# Designing a minibinder for a Streptomyces DUF6415 protein

The target is a DUF6415 family natural product biosynthesis protein from an unclassified Streptomyces.

Target sequence: MTGVLRASYDLMRVKEAIRCAKLAEPTGQEQRALLLALRGHIRALLPYAEVRRGELDPQAHAWFELGNIIASARTLADSTPLPGREAAYVLLLAGSAEQLLAHVEDDSRVEMPR

Starting binder: MKTFEEFFESLKEKSSEELAEALKERYSKVEDKGEFFKLLVKLYEAYGEEDEEKLDAVYEVLKEILN

The two are predicted to dock like this:
């Protein structure tokens, strides 16, 4: 499975960061740490998402959807959070990371009946 | 369904409560979740310095859809 993100990046750390951002409503230093971690995770996932997109039929809905996910995630990771509104920014980062993760993890779901 | 730009423009005159409802409705009908998320990022940037109430509404919608 060439291009599948399985052995070279720790997806469990990505999932944990997403979970914390969504459920813990972090503040202070925890919020800062999650902001930095999620931004880094998005940047690490983007190359794999690009590879995944290249494997899709460019006329398929999934190709366009993944392209939009990549574009928005890249824009968000490169932006600066607004002072006083870091909570929303962290949650946006988590949502973007989650969308990327769902697309790069697709192969892990083939193992189970759907 | 309105284009991304038409929908974004339509949000400018809404109250925070109307904004939240419009966003949830759009989300339920959208086929391209990535395009919807691009809208959310744009709203964050647009409201963040100028309209805390609307930004709070966007945040609450985010919490609901990421649930």
């Amino acid at each position: 499975m060439t291009g599948v993100l399985r052995a070279s990046y720790d997806l469990m750390r990505v999932k944990e960061a997403i979970r914390c951002a969504k459920l813990a409503e972090p503040t202070g230093q925890e919020q800062r740490a999650l902001l930095l971690a999620l931004r880094g995770h998005i940047r690490a996932l983007l190359p794999y998402a690009e590879v995944r997109r290249g494997e899709l039929d460019p006329q398929a809905h999934a190709w366009f959807e993944l392209g939009n996910i990549i574009a928005s995630a890249r824009t968000l990771a490169d932006s600066t959070p607004l002072p006083g509104r870091e909570a929303a920014y962290v949650l946006l980062l988590a949502g973007s990371a989650e969308q990327l993760l769902a697309h790069v993890e697709d192969d892990s779901r083939v193992e189970m009946p759907r | 369904m309105k284009t991304f730009e038409e929908f974004f423009e339509s949000l400018k005159e809404k109250s925070s409560e109307e904004l939240a409802e419009a966003l949830k409705e759009r989300y339920s009908k959208v086929e391209d979740k990535g395009e919807f998320f691009k809208l959310l990022v744009k709203l964050y940037e647009a409201y963040g310095e100028e309209d805390e109430e609307k930004l709070d509404a966007v945040y609450e919608v985010l919490k609901e859809i990421l649930n």

All structures and outcomes here are predicted, and none comes from measurement.

## Design 1: F37->Q

Problem: Binder F37, in helix 3, packs against target L92, G95 and Q99. What does a polar amide do here?

Solution: The ranking is essentially unchanged, so the starting design stays. Q37 hydrogen-bonds to target S96 and the L92 backbone and still touches Q99, perhaps offsetting the lost aromatic packing.

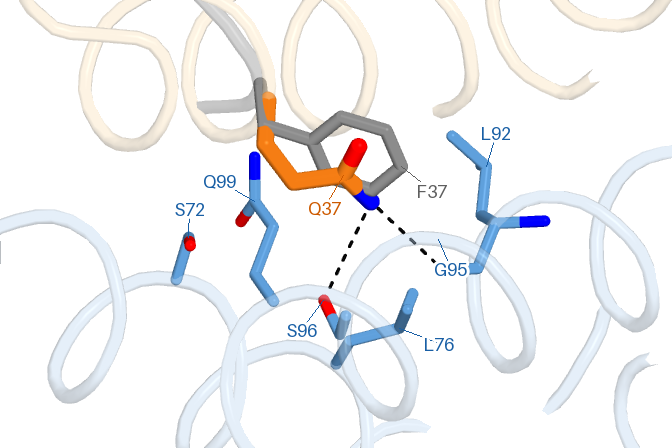
F37->Q near target L92, S96 and Q99, with the old side chain gray, the new one orange and target residues blue. These views use one predicted model apiece and draw its polar contacts as dashes; the description keeps to bonds found in a majority of the models.

## Design 2: Y44->L + Y59->W

Problem: Binder Y44, in helix 3, hydrogen-bonds to the backbone of target L82 and R85 and packs against both, plus A88, Y89 and L92. Binder Y59, in helix 4, rests on target A87, A88 and L91. Can other hydrophobic residues replace them?

Solution: The design ranks far worse and is dropped. No reliable pose emerges. Leucine lacks the hydroxyl and tryptophan may be too bulky, but either mutation could be responsible.

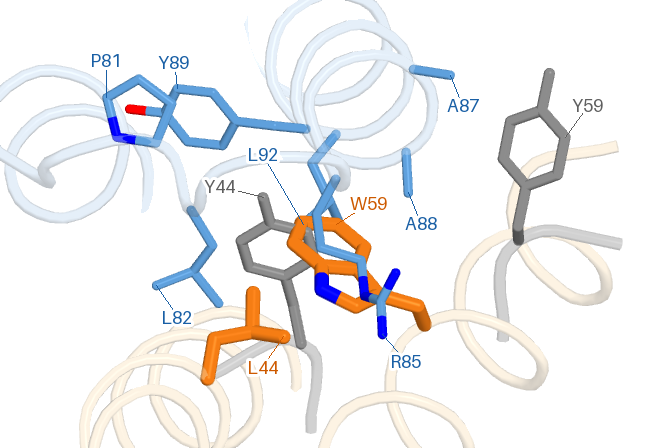
Y44->L + Y59->W near target L82, R85, A87 and A88.

## Design 3: K38->L + L55->F

Problem: Binder K38, in helix 3, lies against target N68 and S72, while binder L55, in helix 4, touches target R85. How do leucine and phenylalanine compare?

Solution: Computed binding goes up, and both mutations are kept. L38 retains only S72, while F55 covers R85 and reaches A88. The ring may pack better along the arginine, though neither mutation is tested alone.

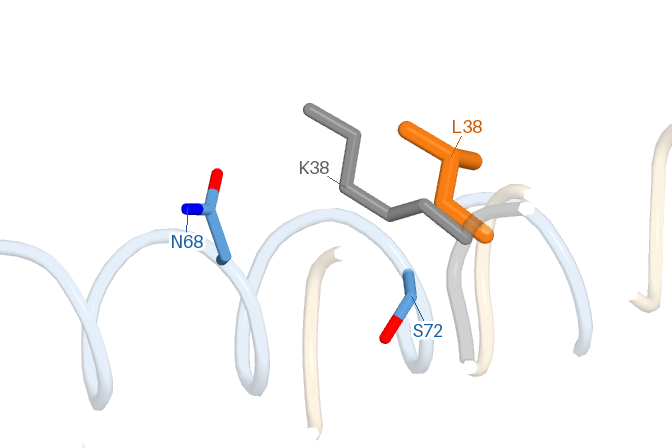
K38->L beside target N68 and S72.

## Design 4: F37->Q

Problem: Binder F37 still packs on target L92, G95 and Q99. What does glutamine do with L38 and F55 present?

Solution: This time it ranks better and is carried forward. Q37 makes the same hydrogen bonds as before and also packs on target S72. Binder K33 gains a backbone hydrogen bond to target E65, and binder L62 reaches target A88. The mutation's value apparently depends on its surroundings.

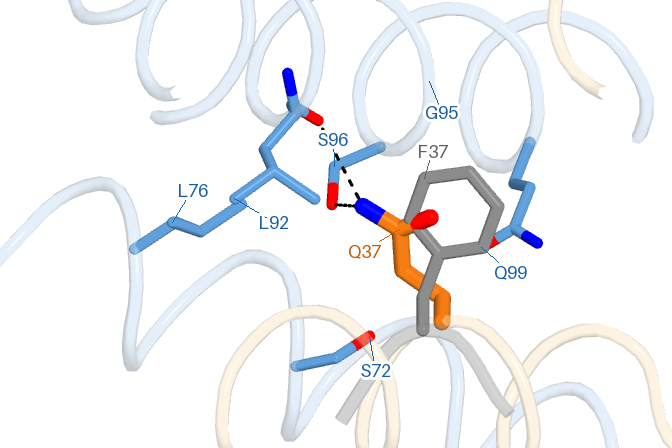
F37->Q among target S72, L92, S96 and Q99.

## Design 5: K24->L + F55->M

Problem: Binder K24, in helix 2, has no lasting target contact, and binder F55 packs on target R85 and A88. What happens with aliphatic side chains at both?

Solution: The pair is far inferior by the score and is discarded. The pose shifts: L24 meets target K22 and L91, M55 holds no stable contact, and binder E31 and D32 lose their hydrogen bonds to target H61 and N68. Losing the ring or adding a competing hydrophobic patch could explain the move.

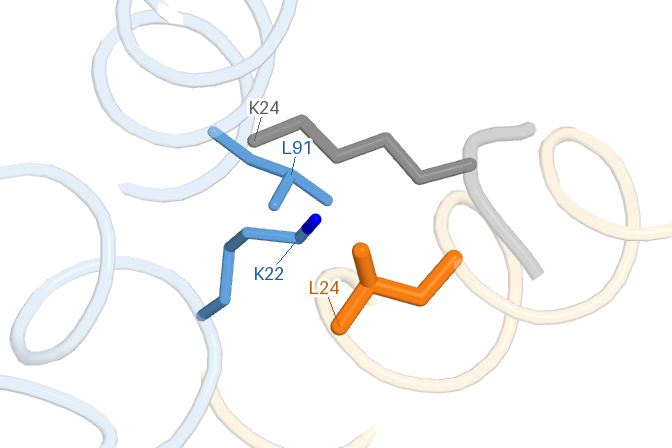
K24->L near target K22 and L91, with the old binder overlaid on the new pose.

## Design 6: V41->I

Problem: Binder V41, in helix 3, touches target L76. What does an extra carbon do?

Solution: The mutation is predicted to be helpful and joins the best design so far. I41 reaches target S72 as well as L76, probably filling spare room, although binder Q37 stops packing on target Q99.

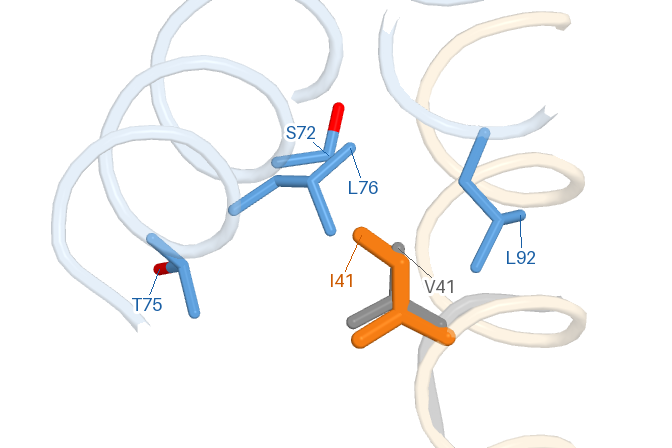
V41->I beside target S72 and L76.

## Design 7: F55->A

Problem: Binder F55 covers target R85 and A88. How does a methyl group serve instead?

Solution: Computed binding goes down sharply, so F55 stays. A55 only grazes target L82. The binder shifts, gaining a salt bridge from its D56 to target R85 but losing contacts with target H61, E65 and N68. This single mutation suggests that bulk here steadies the whole pose.

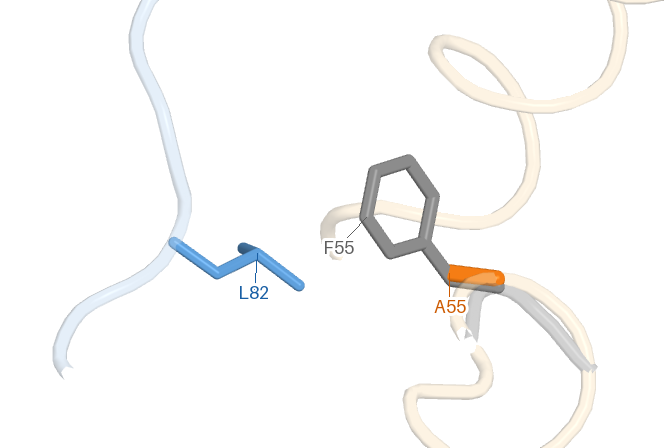
F55->A near target L82, with the old binder overlaid on the new pose.

## Design 8: E31->D

Problem: Binder E31, in a loop, forms a backbone hydrogen bond to target H61. Does side-chain length matter?

Solution: The change is predicted to be harmless but brings no gain and is not adopted. D31 keeps the bond and packs on H61, as might be expected when the link runs through the backbone.

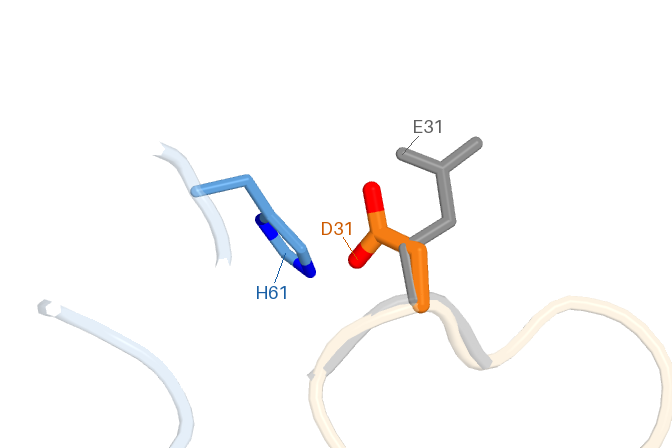
E31->D beside target H61.

## Design 9: T3->S + S15->T + Y59->E

Problem: Binder loop residues T3 and S15 have no steady target contacts, while binder Y59 packs on target A87, A88 and L91. What follows from swapping the small polar residues and adding an acid?

Solution: The design ranks far worse, lacks a dependable pose and is set aside. Y59->E is the likeliest cause, since it puts a charge against a nonpolar patch, but it is not isolated.

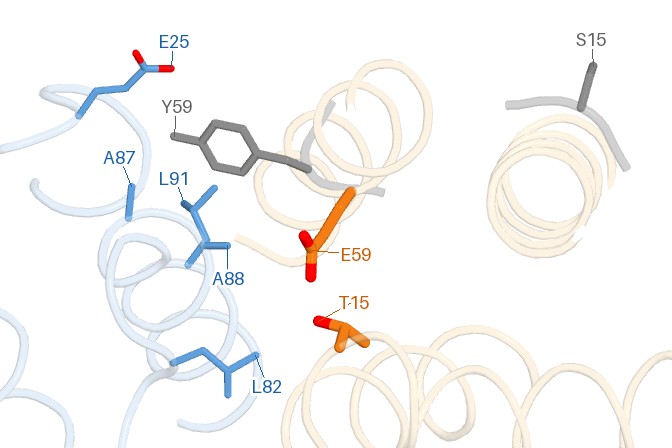
Y59->E and S15->T overlaid on the earlier pose, with target A87, A88 and L91 drawn.

## Design 10: D32->L + E35->L

Problem: Binder loop residue D32 hydrogen-bonds to target N68 and packs on N68 and E65, despite sharing the latter's charge. Binder E35, in helix 3, brushes target N68. How do leucines fare?

Solution: They are predicted to be very harmful and are not kept. The binder finds no clear pose. Leucine cannot make the side-chain hydrogen bond to N68, a plausible cause, though E35->L may contribute.

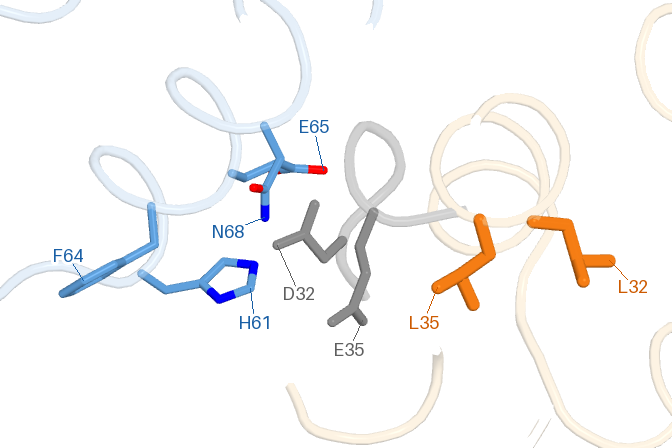
D32->L + E35->L overlaid on the earlier pose, near target E65 and N68.

## Design 11: E52->Q + K63->H + L66->R

Problem: In binder helix 4, E52 and K63 form salt bridges with target R85 and E25, respectively, and K63 also touches target L91. Binder L66 packs on target K22, L91 and G95, with a backbone hydrogen bond to K22. How much do these side chains matter?

Solution: Computed binding holds level, and the best design so far stands. Hydrogen bonds replace both salt bridges, R66 keeps its K22 contacts, and both positions 63 and 66 lose L91. These sites seem tolerant, though opposing effects could cancel.

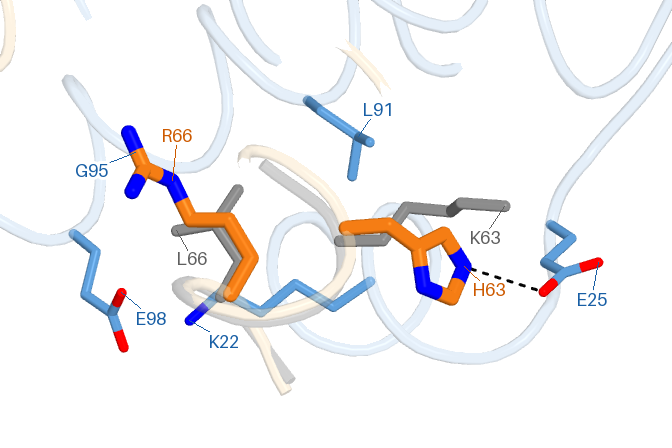
L66->R and K63->H near target K22, E25 and L91.

## Design 12: E52->D

Problem: Binder E52 pairs with target R85. What does a shorter acid do?

Solution: The design ranks about the same, so E52 remains. D52 preserves the salt bridge, presumably because the long arginine can reach either acid.

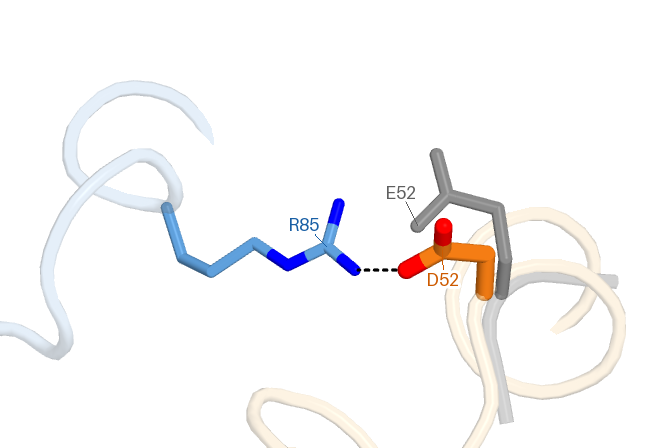
E52->D beside target R85.

## Design 13: D32->N

Problem: Binder D32 hydrogen-bonds to target N68 but sits close to the negative target E65. What does removing its charge do?

Solution: The result is inferior by the score, and D32 is retained. N32 still packs on E65 but loses N68, and the backbone hydrogen bonds from binder E31 and K33 to target H61 and E65 disappear. Aspartate's hold on N68 may position the loop, outweighing any repulsion.

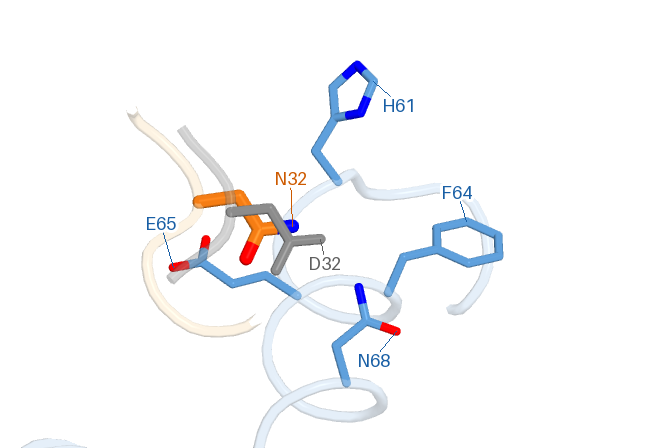
D32->N near target H61, E65 and N68.

## Design 14: G34->N

Problem: Binder G34, in helix 3, lightly touches target E65, N68, I69, S72 and Q99. What does adding a side chain do?

Solution: Computed binding goes down steeply, so glycine stays. N34 packs on target I69 and Q99 and hydrogen-bonds to Q99, but binder E31 and D32 lose their links to target H61 and N68. The added bulk probably pushes the neighboring loop away.

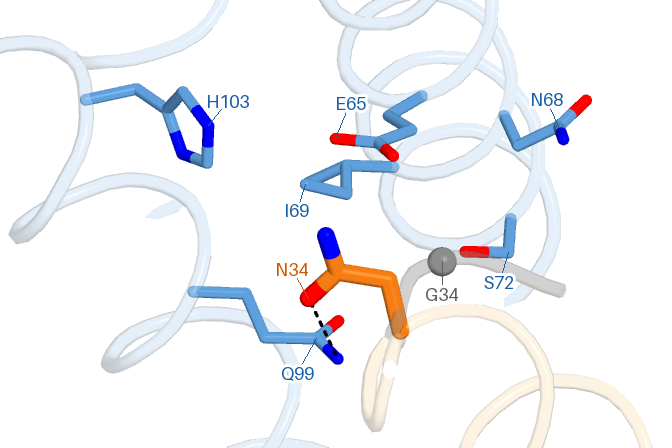
G34->N among target E65, N68, I69 and Q99.

## Design 15: A20->I + E45->K

Problem: Binder A20, in helix 2, has no lasting target contact, and binder E45, in helix 3, grazes target L82. Do added bulk and reversed charge matter?

Solution: The ranking barely moves, and neither mutation is taken up. I20 gains no stable contact and K45 only skims target T75, S79 and L82, so both seem peripheral.

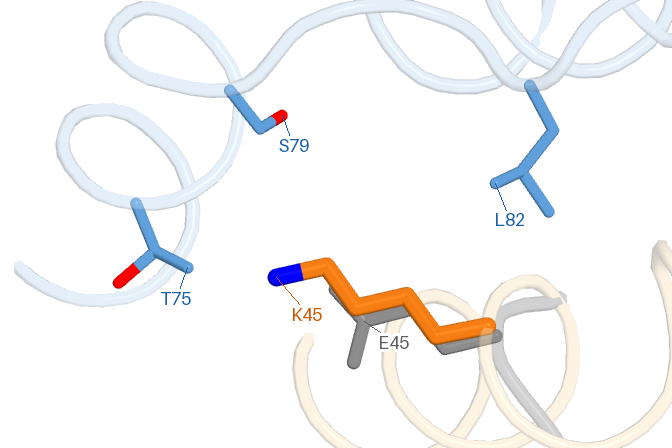
E45->K near target T75, S79 and L82.

## Design 16: F4->S + S15->T + S28->K

Problem: Binder F4 in helix 1, S15 in a loop and S28 in helix 2 all lack steady target contacts. What does changing them together do?

Solution: The design is superior by the score, and all three mutations are kept. None engages the target, although binder L40 regains its packing on target L92. The contacts do not readily explain the gain.

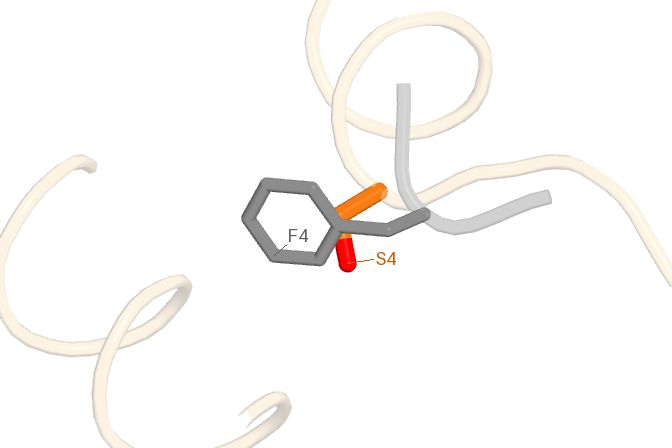
F4->S, with no target residue close enough to draw.

## The overall best design

Design 16 ranks far better than the start and has a confidently predicted interface. It carries F4->S + S15->T + S28->K + F37->Q + K38->L + V41->I + L55->F.

Final binder: MKTSEEFFESLKEKTSEELAEALKERYKKVEDKGEFQLLLIKLYEAYGEEDEEKFDAVYEVLKEILN

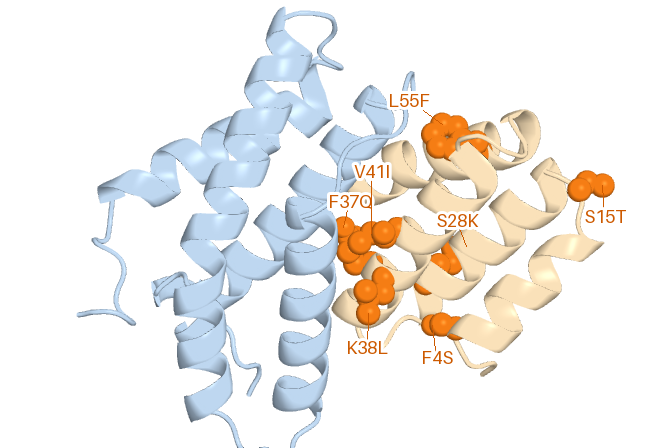
The final complex, with the target pale blue, the binder pale orange and side chains that differ from the start as orange spheres.

## What this target wants

The predictions favor hydrophobic cover for target A87, A88, L91 and L92 and the side chain of R85, supplied by binder L40, Y44, F55, Y59 and L62. The case for a large ring is clearest at position 55. Both tyrosines look worth keeping, though they change only alongside other mutations.

Along binder helix 3, the predictions favor isoleucine at 41 against target S72 and L76. With L38 and F55 present, they also favor glutamine at 37, which hydrogen-bonds to target S96 and the L92 backbone. Near target H61, E65 and N68, they favor binder D32 and the tiny G34, while binder positions 31, 45, 52, 63 and 66 appear more forgiving.

They argue against shrinking binder position 55, replacing the aspartate at 32, crowding position 34 and, less certainly, placing a charge at 59.